# An antibody Fv against the ribosomal silencing factor RsfS

A loop glutamate, held by both antibody chains in the starting model, was the most distinctive residue of this site on RsfS from unclassified Candidatus Omnitrophota. All structures and changes in binding described here were computed, and none was measured.

Target: MKAQQKIDLICKAAYGKKAEEIVIMEMNGRSSFCDCFILMSAPSTVRVRAIVDFIGESMKKKGLSLKHREGYAECTWVLLDYGEVVVHVFHHPTRLFYALENLWGDAPKRNFIK

Starting Fv: VH: EVQLLESGGGLVQPGGSLRLSCAASGFTVSDSNMAWVRQAPGKGLEWVSLLKSYIDATYYADSVKGRFTISRDNSKNTLFLQMNRLRVEDTAVYFCVRLDQDYAFLFVLWGRGTLVTVSS VL: DIQMTQSPSTLSASVGDRVTMTCRASQTVENVLAWYQQKPGKAPKLLIYQASNLYSGIPSRFSGSGSGTEFTLTISSLQPDDVATYYCQQKLYTPTFGLGTKVEIK

A model of the two together, with the target as the first chain:
Amino acid sequence: MKAQQKIDLICKAAYGKKAEEIVIMEMNGRSSFCDCFILMSAPSTVRVRAIVDFIGESMKKKGLSLKHREGYAECTWVLLDYGEVVVHVFHHPTRLFYALENLWGDAPKRNFIK
Amino acid sequence: EVQLLESGGGLVQPGGSLRLSCAASGFTVSDSNMAWVRQAPGKGLEWVSLLKSYIDATYYADSVKGRFTISRDNSKNTLFLQMNRLRVEDTAVYFCVRLDQDYAFLFVLWGRGTLVTVSS
Amino acid sequence: DIQMTQSPSTLSASVGDRVTMTCRASQTVENVLAWYQQKPGKAPKLLIYQASNLYSGIPSRFSGSGSGTEFTLTISSLQPDDVATYYCQQKLYTPTFGLGTKVEIK
């Protein structure tokens, strides 16, 4: 599956579970471990878990496996590694959300539009 | 045995620089999220910096951003804190800390600390 | 940043007493709160995470409770080994600590 198809599936699943501020960052040479970050937020840790679970369910139905997951037990910042695409789901967009967005500050960014 | 040992603390004048080291044993620094936490003499605890190892990302408290740099040397299994433009209010014991993978900012393993004194 | 307020600042009790201390957050932190013990001259040690989960190796006389903005750490029967300062930490947001409750033996 191409990276853009993964991005579309992840963003659609996250949007369906009410993820907020879904931002796609093109890493293109700024990072050697992935092509793209997808950043998103939710107003509670319960919502973060719901978003993460639905992304995982949707990706599994397409035969796509998760390489690595961090932060799932607490759901304040969950990292999901799908290879070319790494997903970050934050509780409420705070300084950590913006700090991650700014680490590669000149990376091309776009908002998900359903 | 799993442990963290800080070094490099000392007396420095305001505006000076200092580099702290944290040698890890019993685990691999590059596989763990790591942090620095400080405690001014007789005071409470303050988070200083985070290295999120999987994505090689660094974060800083507002009080040190632009002056401090967290880094690591994987060949030496060592974490560093470069501290520049030091101020009197940076005087503290600095702890190297390993974080839990599933509980963000949960400080599960602490070193003994190294004292930094910023005074003229 | 979220302000964490601990009370009392100092607490004196006898061996065997039930000891309770509180931690208040300036806004809800859900249950994303940890407690640390720091004995004089030592590094802090994790006691409790997620408000009420006892960390591995910590004696069962320690317990935590609360959610939202108000949290409690309890020592069911104070021991001499429990002389320490206790810090709460919220980590729903950028982490912040309280100023601590110092526990002493009468």

Numbering is sequential along each chain. Antibody residues are marked VH or VL, and unmarked residues belong to the target. The glutamate, Glu74, lay near an acidic strand residue, Glu70, a hydrophobic patch around Trp77, and a helical stretch containing Leu96 and Leu103. Each step was compared with the baseline, the best design up to that point.

## Step 1: VL K91Y and VL T94D

VL K91Y and T94D were expected to hurt binding greatly. In CDR-L3, VL Lys91 had formed a salt bridge with Glu74, while VL Thr94 grazed Arg95. The variant could not be placed reliably, so its contacts were unknown, but losing the charge pair was a plausible cause.

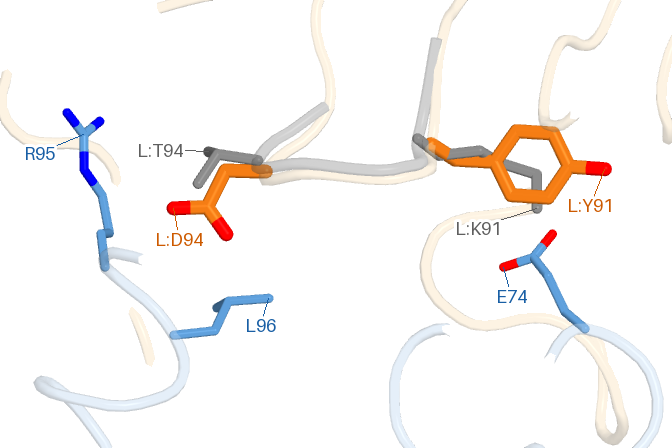
VL K91Y and T94D, overlaid on the earlier pose near Glu74, Arg95 and Leu96, with old side chains gray, new ones orange and target residues blue. Only one of the repeated predictions is pictured each time, with dashes for its possible hydrogen bonds; the text follows the consensus of the predictions, so the two can differ.

## Step 2: VH K52N and VL L92S

With VH K52N and VL L92S, the modelled interaction became much weaker. VH Lys52 in CDR-H2 had paired with Glu70 and rested on Trp77, and VL Leu92 had touched His91. Both replacements offered less nonpolar surface, though no dependable pose emerged to test that explanation.

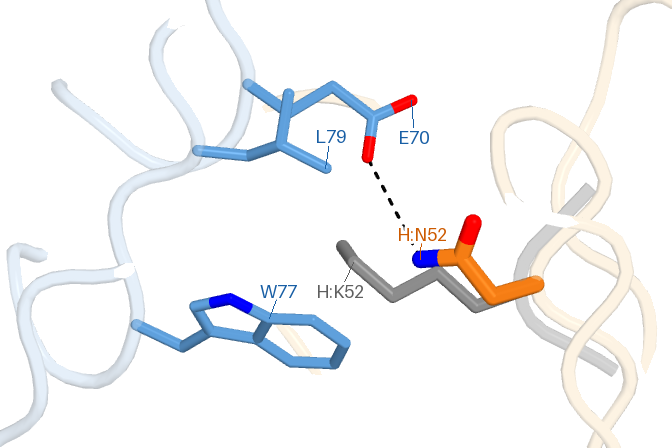
VH K52N beside Glu70, Trp77 and Leu79.

## Step 3: VH I55L, VH Q101L and VH D102N

The combination of VH I55L, Q101L and D102N was far inferior by the score. The two CDR-H3 replacements, at VH 101 and 102, preserved their contacts along Glu70 to Glu74. VH Leu55 kept Phe33 but exchanged Phe37 and His88 for Trp77 and Leu79. Altered branching or the lost aspartate charge might have mattered, but the contacts did not settle it.

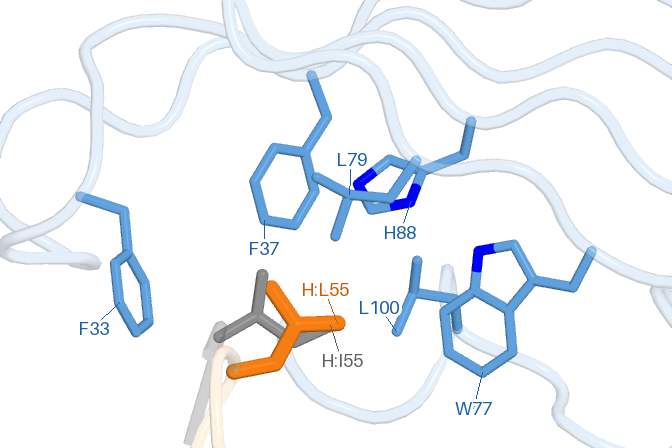
VH I55L among Phe33, Phe37, Trp77, Leu79 and His88.

## Step 4: VH Y54L, VH Y103H and VH A104S

VH Y54L, Y103H and A104S weakened the modelled interaction. VH Leu54 still lay against His68 and Leu79 but could not make the tyrosine's hydrogen bond to Asp81. VH His103 lost contact with Ala73, while VH Ser104 retained the backbone bond to Glu74. Either loss could have contributed.

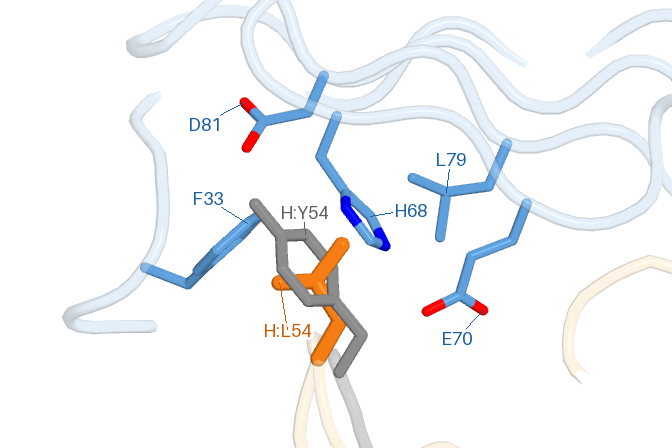
VH Y54L near His68, Leu79 and Asp81.

## Step 5: VH A104P and VL T94L

VH A104P and VL T94L were expected to help, and both entered the baseline. Proline, which has no amide hydrogen, gave up the backbone bond to Glu74 and nestled against Gly71 and Glu74. VL Leu94 turned a marginal contact into packing against Arg95 and Leu96. Added nonpolar contact, perhaps with a stiffer CDR-H3, apparently outweighed the lost bond.

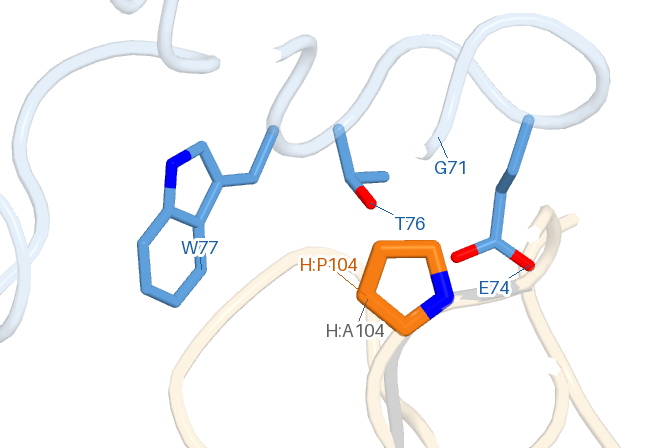
VH A104P beside Gly71 and Glu74.

## Step 6: VH N33S and VH L50E

After VH N33S and L50E, the modelled interaction was much weaker. The shorter VH Ser33 in CDR-H1 lost the asparagine's hydrogen bond to Glu70. VH Glu50 put a charge where leucine had skimmed Trp77, and itself only brushed Tyr98. A carboxylate probably suited these aromatic surroundings poorly.

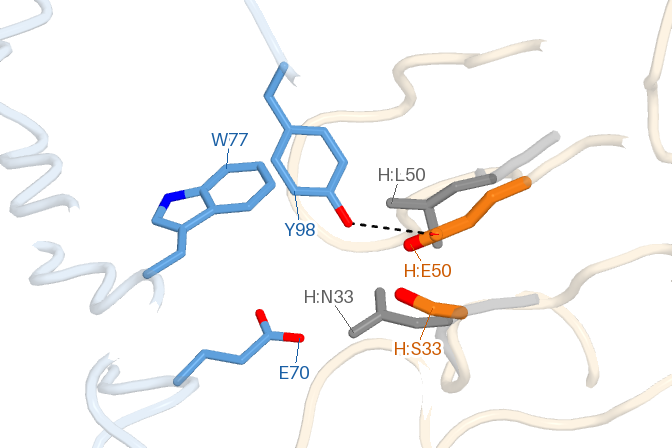
VH N33S and L50E with Glu70, Trp77 and Tyr98.

## Step 7: VH K52I, VH Y54R and VH Q101L

VH K52I, Y54R and Q101L proved superior by the score and were carried forward. VH Ile52 kept the Trp77 contact while surrendering the salt bridge to Glu70. VH Arg54 formed one with Asp81, hydrogen-bonded to His68 and still lay against Leu79. VH Leu101 reproduced the glutamine's contacts. The Glu70 charge pair was thus dispensable in this combination.

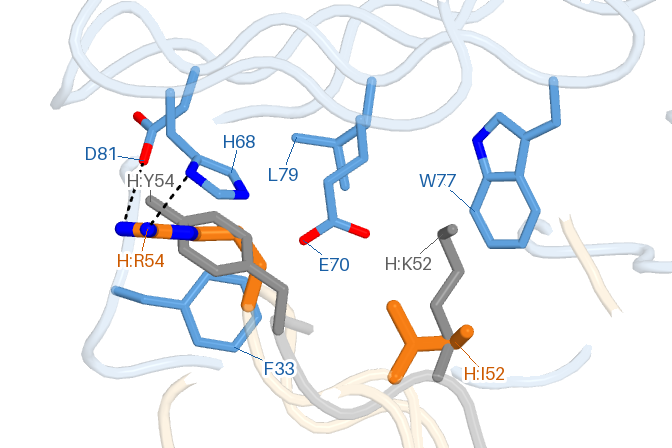
VH K52I and Y54R with His68, Glu70, Trp77, Leu79 and Asp81.

## Step 8: VH N33D, VH Y59S and VL L92F

Together, VH N33D, VH Y59S and VL L92F were expected to hurt severely. VH Asp33 replaced a hydrogen bond to Glu70 with likely repulsion. VH Ser59 lost the tyrosine's contacts with Tyr98 and Leu103. VL Phe92 still met His91 but lacked the backbone bond to Thr94.

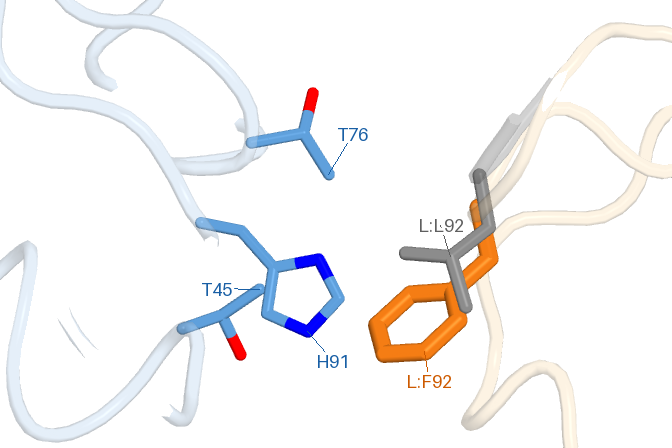
VL L92F near Thr45, Thr76 and His91.

## Step 9: VH R54Y, VH L101Q and VL V32F

VH R54Y, VH L101Q and VL V32F left the modelled interaction essentially unchanged, and the baseline stood. VH Tyr54 hydrogen-bonded to Asp81 in place of the salt bridge, and VH Gln101 kept the backbone bond to Gly71. VL Phe32 in CDR-L1 added Thr76 to its Glu74 contact. Reversing two of the step 7 mutations at so little cost suggested that VH Ile52 had driven that gain, unless the phenylalanine compensated.

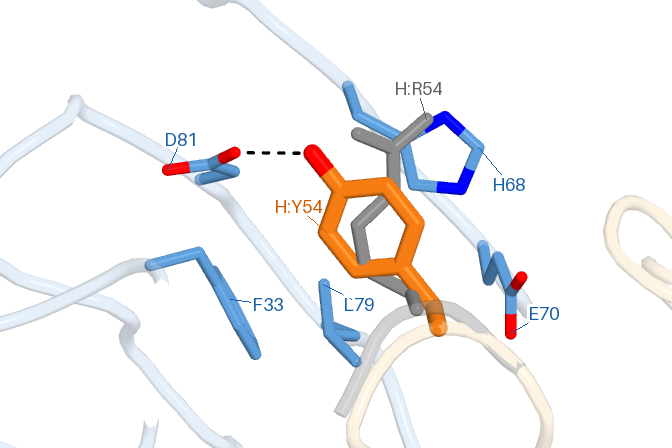
VH R54Y among Phe33, His68, Leu79 and Asp81.

## Step 10: VH R54N and VH Y59V

The pair VH R54N and Y59V was greatly inferior by the score. VH Asn54 hydrogen-bonded to Asp81 but lost the charge pair and the Leu79 contact. VH Val59 scarcely reached Ala99, abandoning Tyr98 and Leu103. Both side chains seemed too short for their sites.

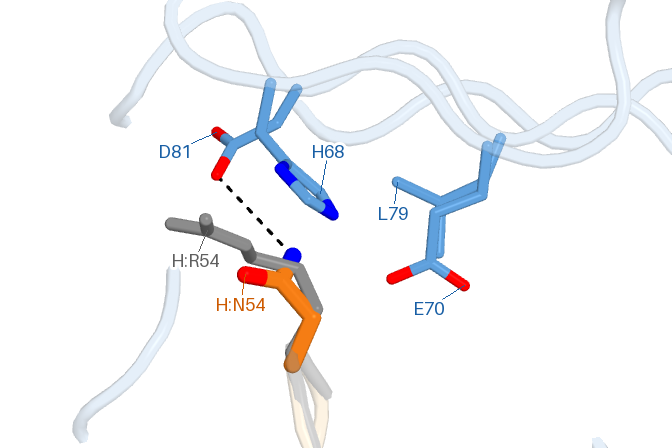
VH R54N near His68, Leu79 and Asp81.

## Step 11: VH A57N and VH T58G

VH A57N and T58G sharply weakened the modelled interaction. Both original CDR-H2 residues had only skirted Leu103. VH Asn57 now packed against it, while VH Gly58 made no lasting contact. Elsewhere, VH Asn33 lost Glu70 and VH Tyr59 lost Leu103, so glycine's flexibility may have unsettled the fit.

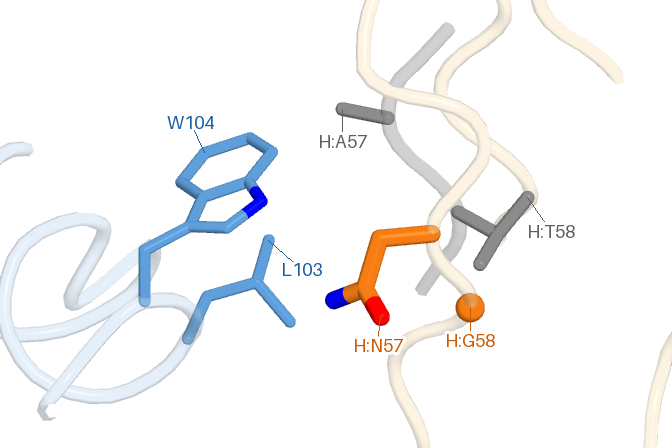
VH A57N and T58G beside Leu103 and Trp104.

## Step 12: VH R54S, VH A57F and VH Y59N

VH R54S, A57F and Y59N were expected to hurt. VH Phe57 packed broadly against Trp77, Tyr98, Leu100, Leu103 and Trp104. However, VH Ser54 exchanged the arginine's contacts for a hydrogen bond to Glu70, and VH Asn59 hardly touched the target. Those losses may have masked a useful aromatic substitution.

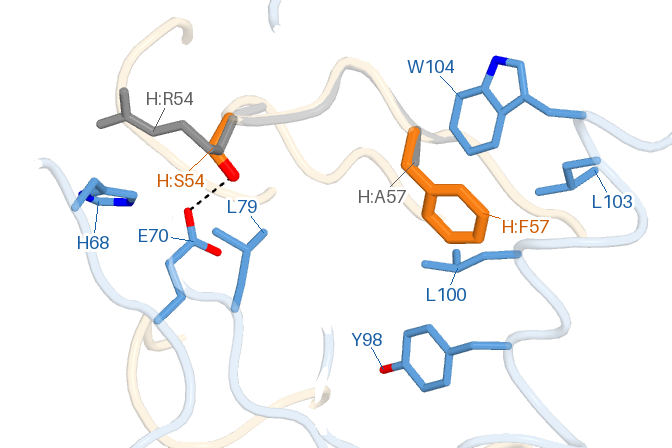
VH R54S and A57F with Glu70, Tyr98, Leu100, Leu103 and Trp104.

## Step 13: VH S32N and VL K91R

With VH S32N and VL K91R, the modelled interaction grew stronger, and both joined the baseline. VH 32, in CDR-H1, made no persistent target contact before or after. VL Arg91 preserved the Glu74 salt bridge, possibly with better geometry from its broad guanidinium group. Elsewhere, VH Ala57 gained Trp104 and VH Tyr59 shifted from Tyr98 to Ala99. Neither mutation could be credited alone.

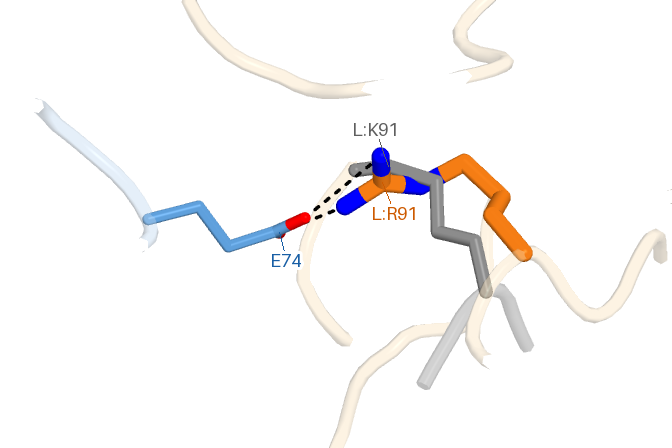
VL K91R beside Glu74.

## Step 14: VH Y59K, VL Y93W and VL L94Y

By the score, VH Y59K with VL Y93W and L94Y was far inferior. VH Lys59 left Ala99 and Leu103 to bond with the backbone of Phe97 and Tyr98. VL Trp93 touched only Pro93, losing the tyrosine's hydrogen bond there and its contacts with Thr94 and Arg95. VL Tyr94 moved from Leu96 to Phe97. The bulkier CDR-L3 probably fitted the helix less well.

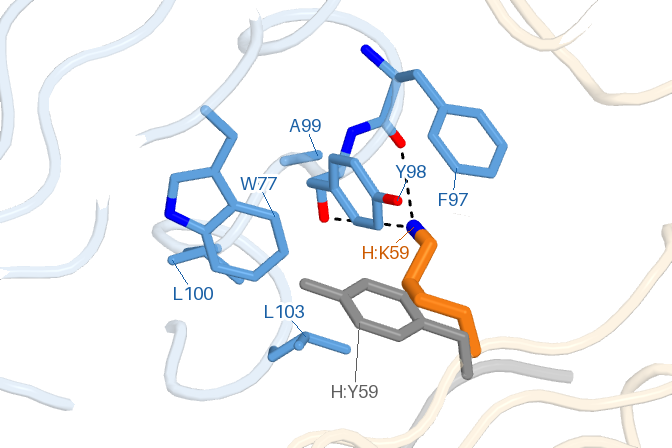
VH Y59K near Phe97, Tyr98, Ala99 and Leu103.

## Step 15: VL E30L and VL V32S

VL E30L and V32S made the modelled interaction weaker. VL Leu30 lost the glutamate's hydrogen bond and close packing with His91. VL Ser32 gained a bond to Glu74, which valine had only grazed, but this apparently did not cover the loss.

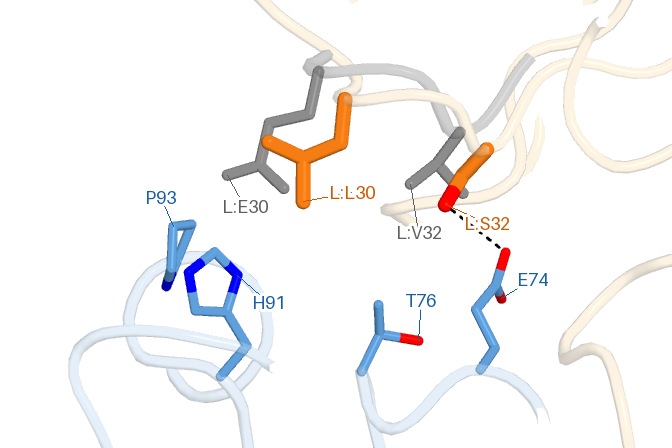
VL E30L and V32S with Glu74, Thr76 and His91.

## The resulting Fv

The best design came from step 13 and carried VH S32N, K52I, Y54R, Q101L and A104P with VL K91R and T94L. It was far superior to the start by the score, and its interface was predicted with confidence.

Final Fv: VH: EVQLLESGGGLVQPGGSLRLSCAASGFTVSDNNMAWVRQAPGKGLEWVSLLISRIDATYYADSVKGRFTISRDNSKNTLFLQMNRLRVEDTAVYFCVRLDLDYPFLFVLWGRGTLVTVSS VL: DIQMTQSPSTLSASVGDRVTMTCRASQTVENVLAWYQQKPGKAPKLLIYQASNLYSGIPSRFSGSGSGTEFTLTISSLQPDDVATYYCQQRLYLPTFGLGTKVEIK

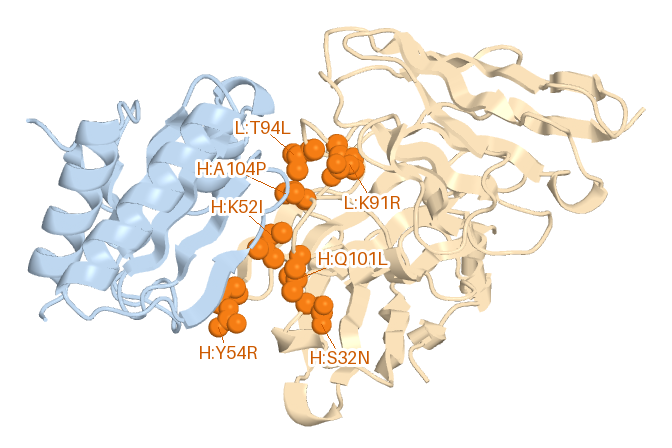
The final complex, with the target pale blue, the binder pale orange and side chains that differ from the start as orange spheres.

## What the target asked of a binder

The predictions favored a positive side chain at VL 91 for Glu74, a neutral hydrogen-bonding one at VH 33 for Glu70, and glutamate at VL 30 for His91. At VH 54, arginine or tyrosine could both cover Leu79 and bond to Asp81.

Nonpolar packing carried much of the rest: VH Ile52 on Trp77, VH Ile55 on Phe37 and His88, VH Pro104 on Glu74, and VL Leu94 on Leu96. Tyrosines at VH 59 and VL 93 held the helical region, while VH Leu101 and Asp102 bonded to the backbone of the target loop.

The predictions disfavored acids at VH 33 or 50, shorter side chains at VH 54, replacement of VH Tyr59, glycine at VH 58, and extra bulk at VL 93 and 94. Because every step combined mutations, these preferences remained inferences.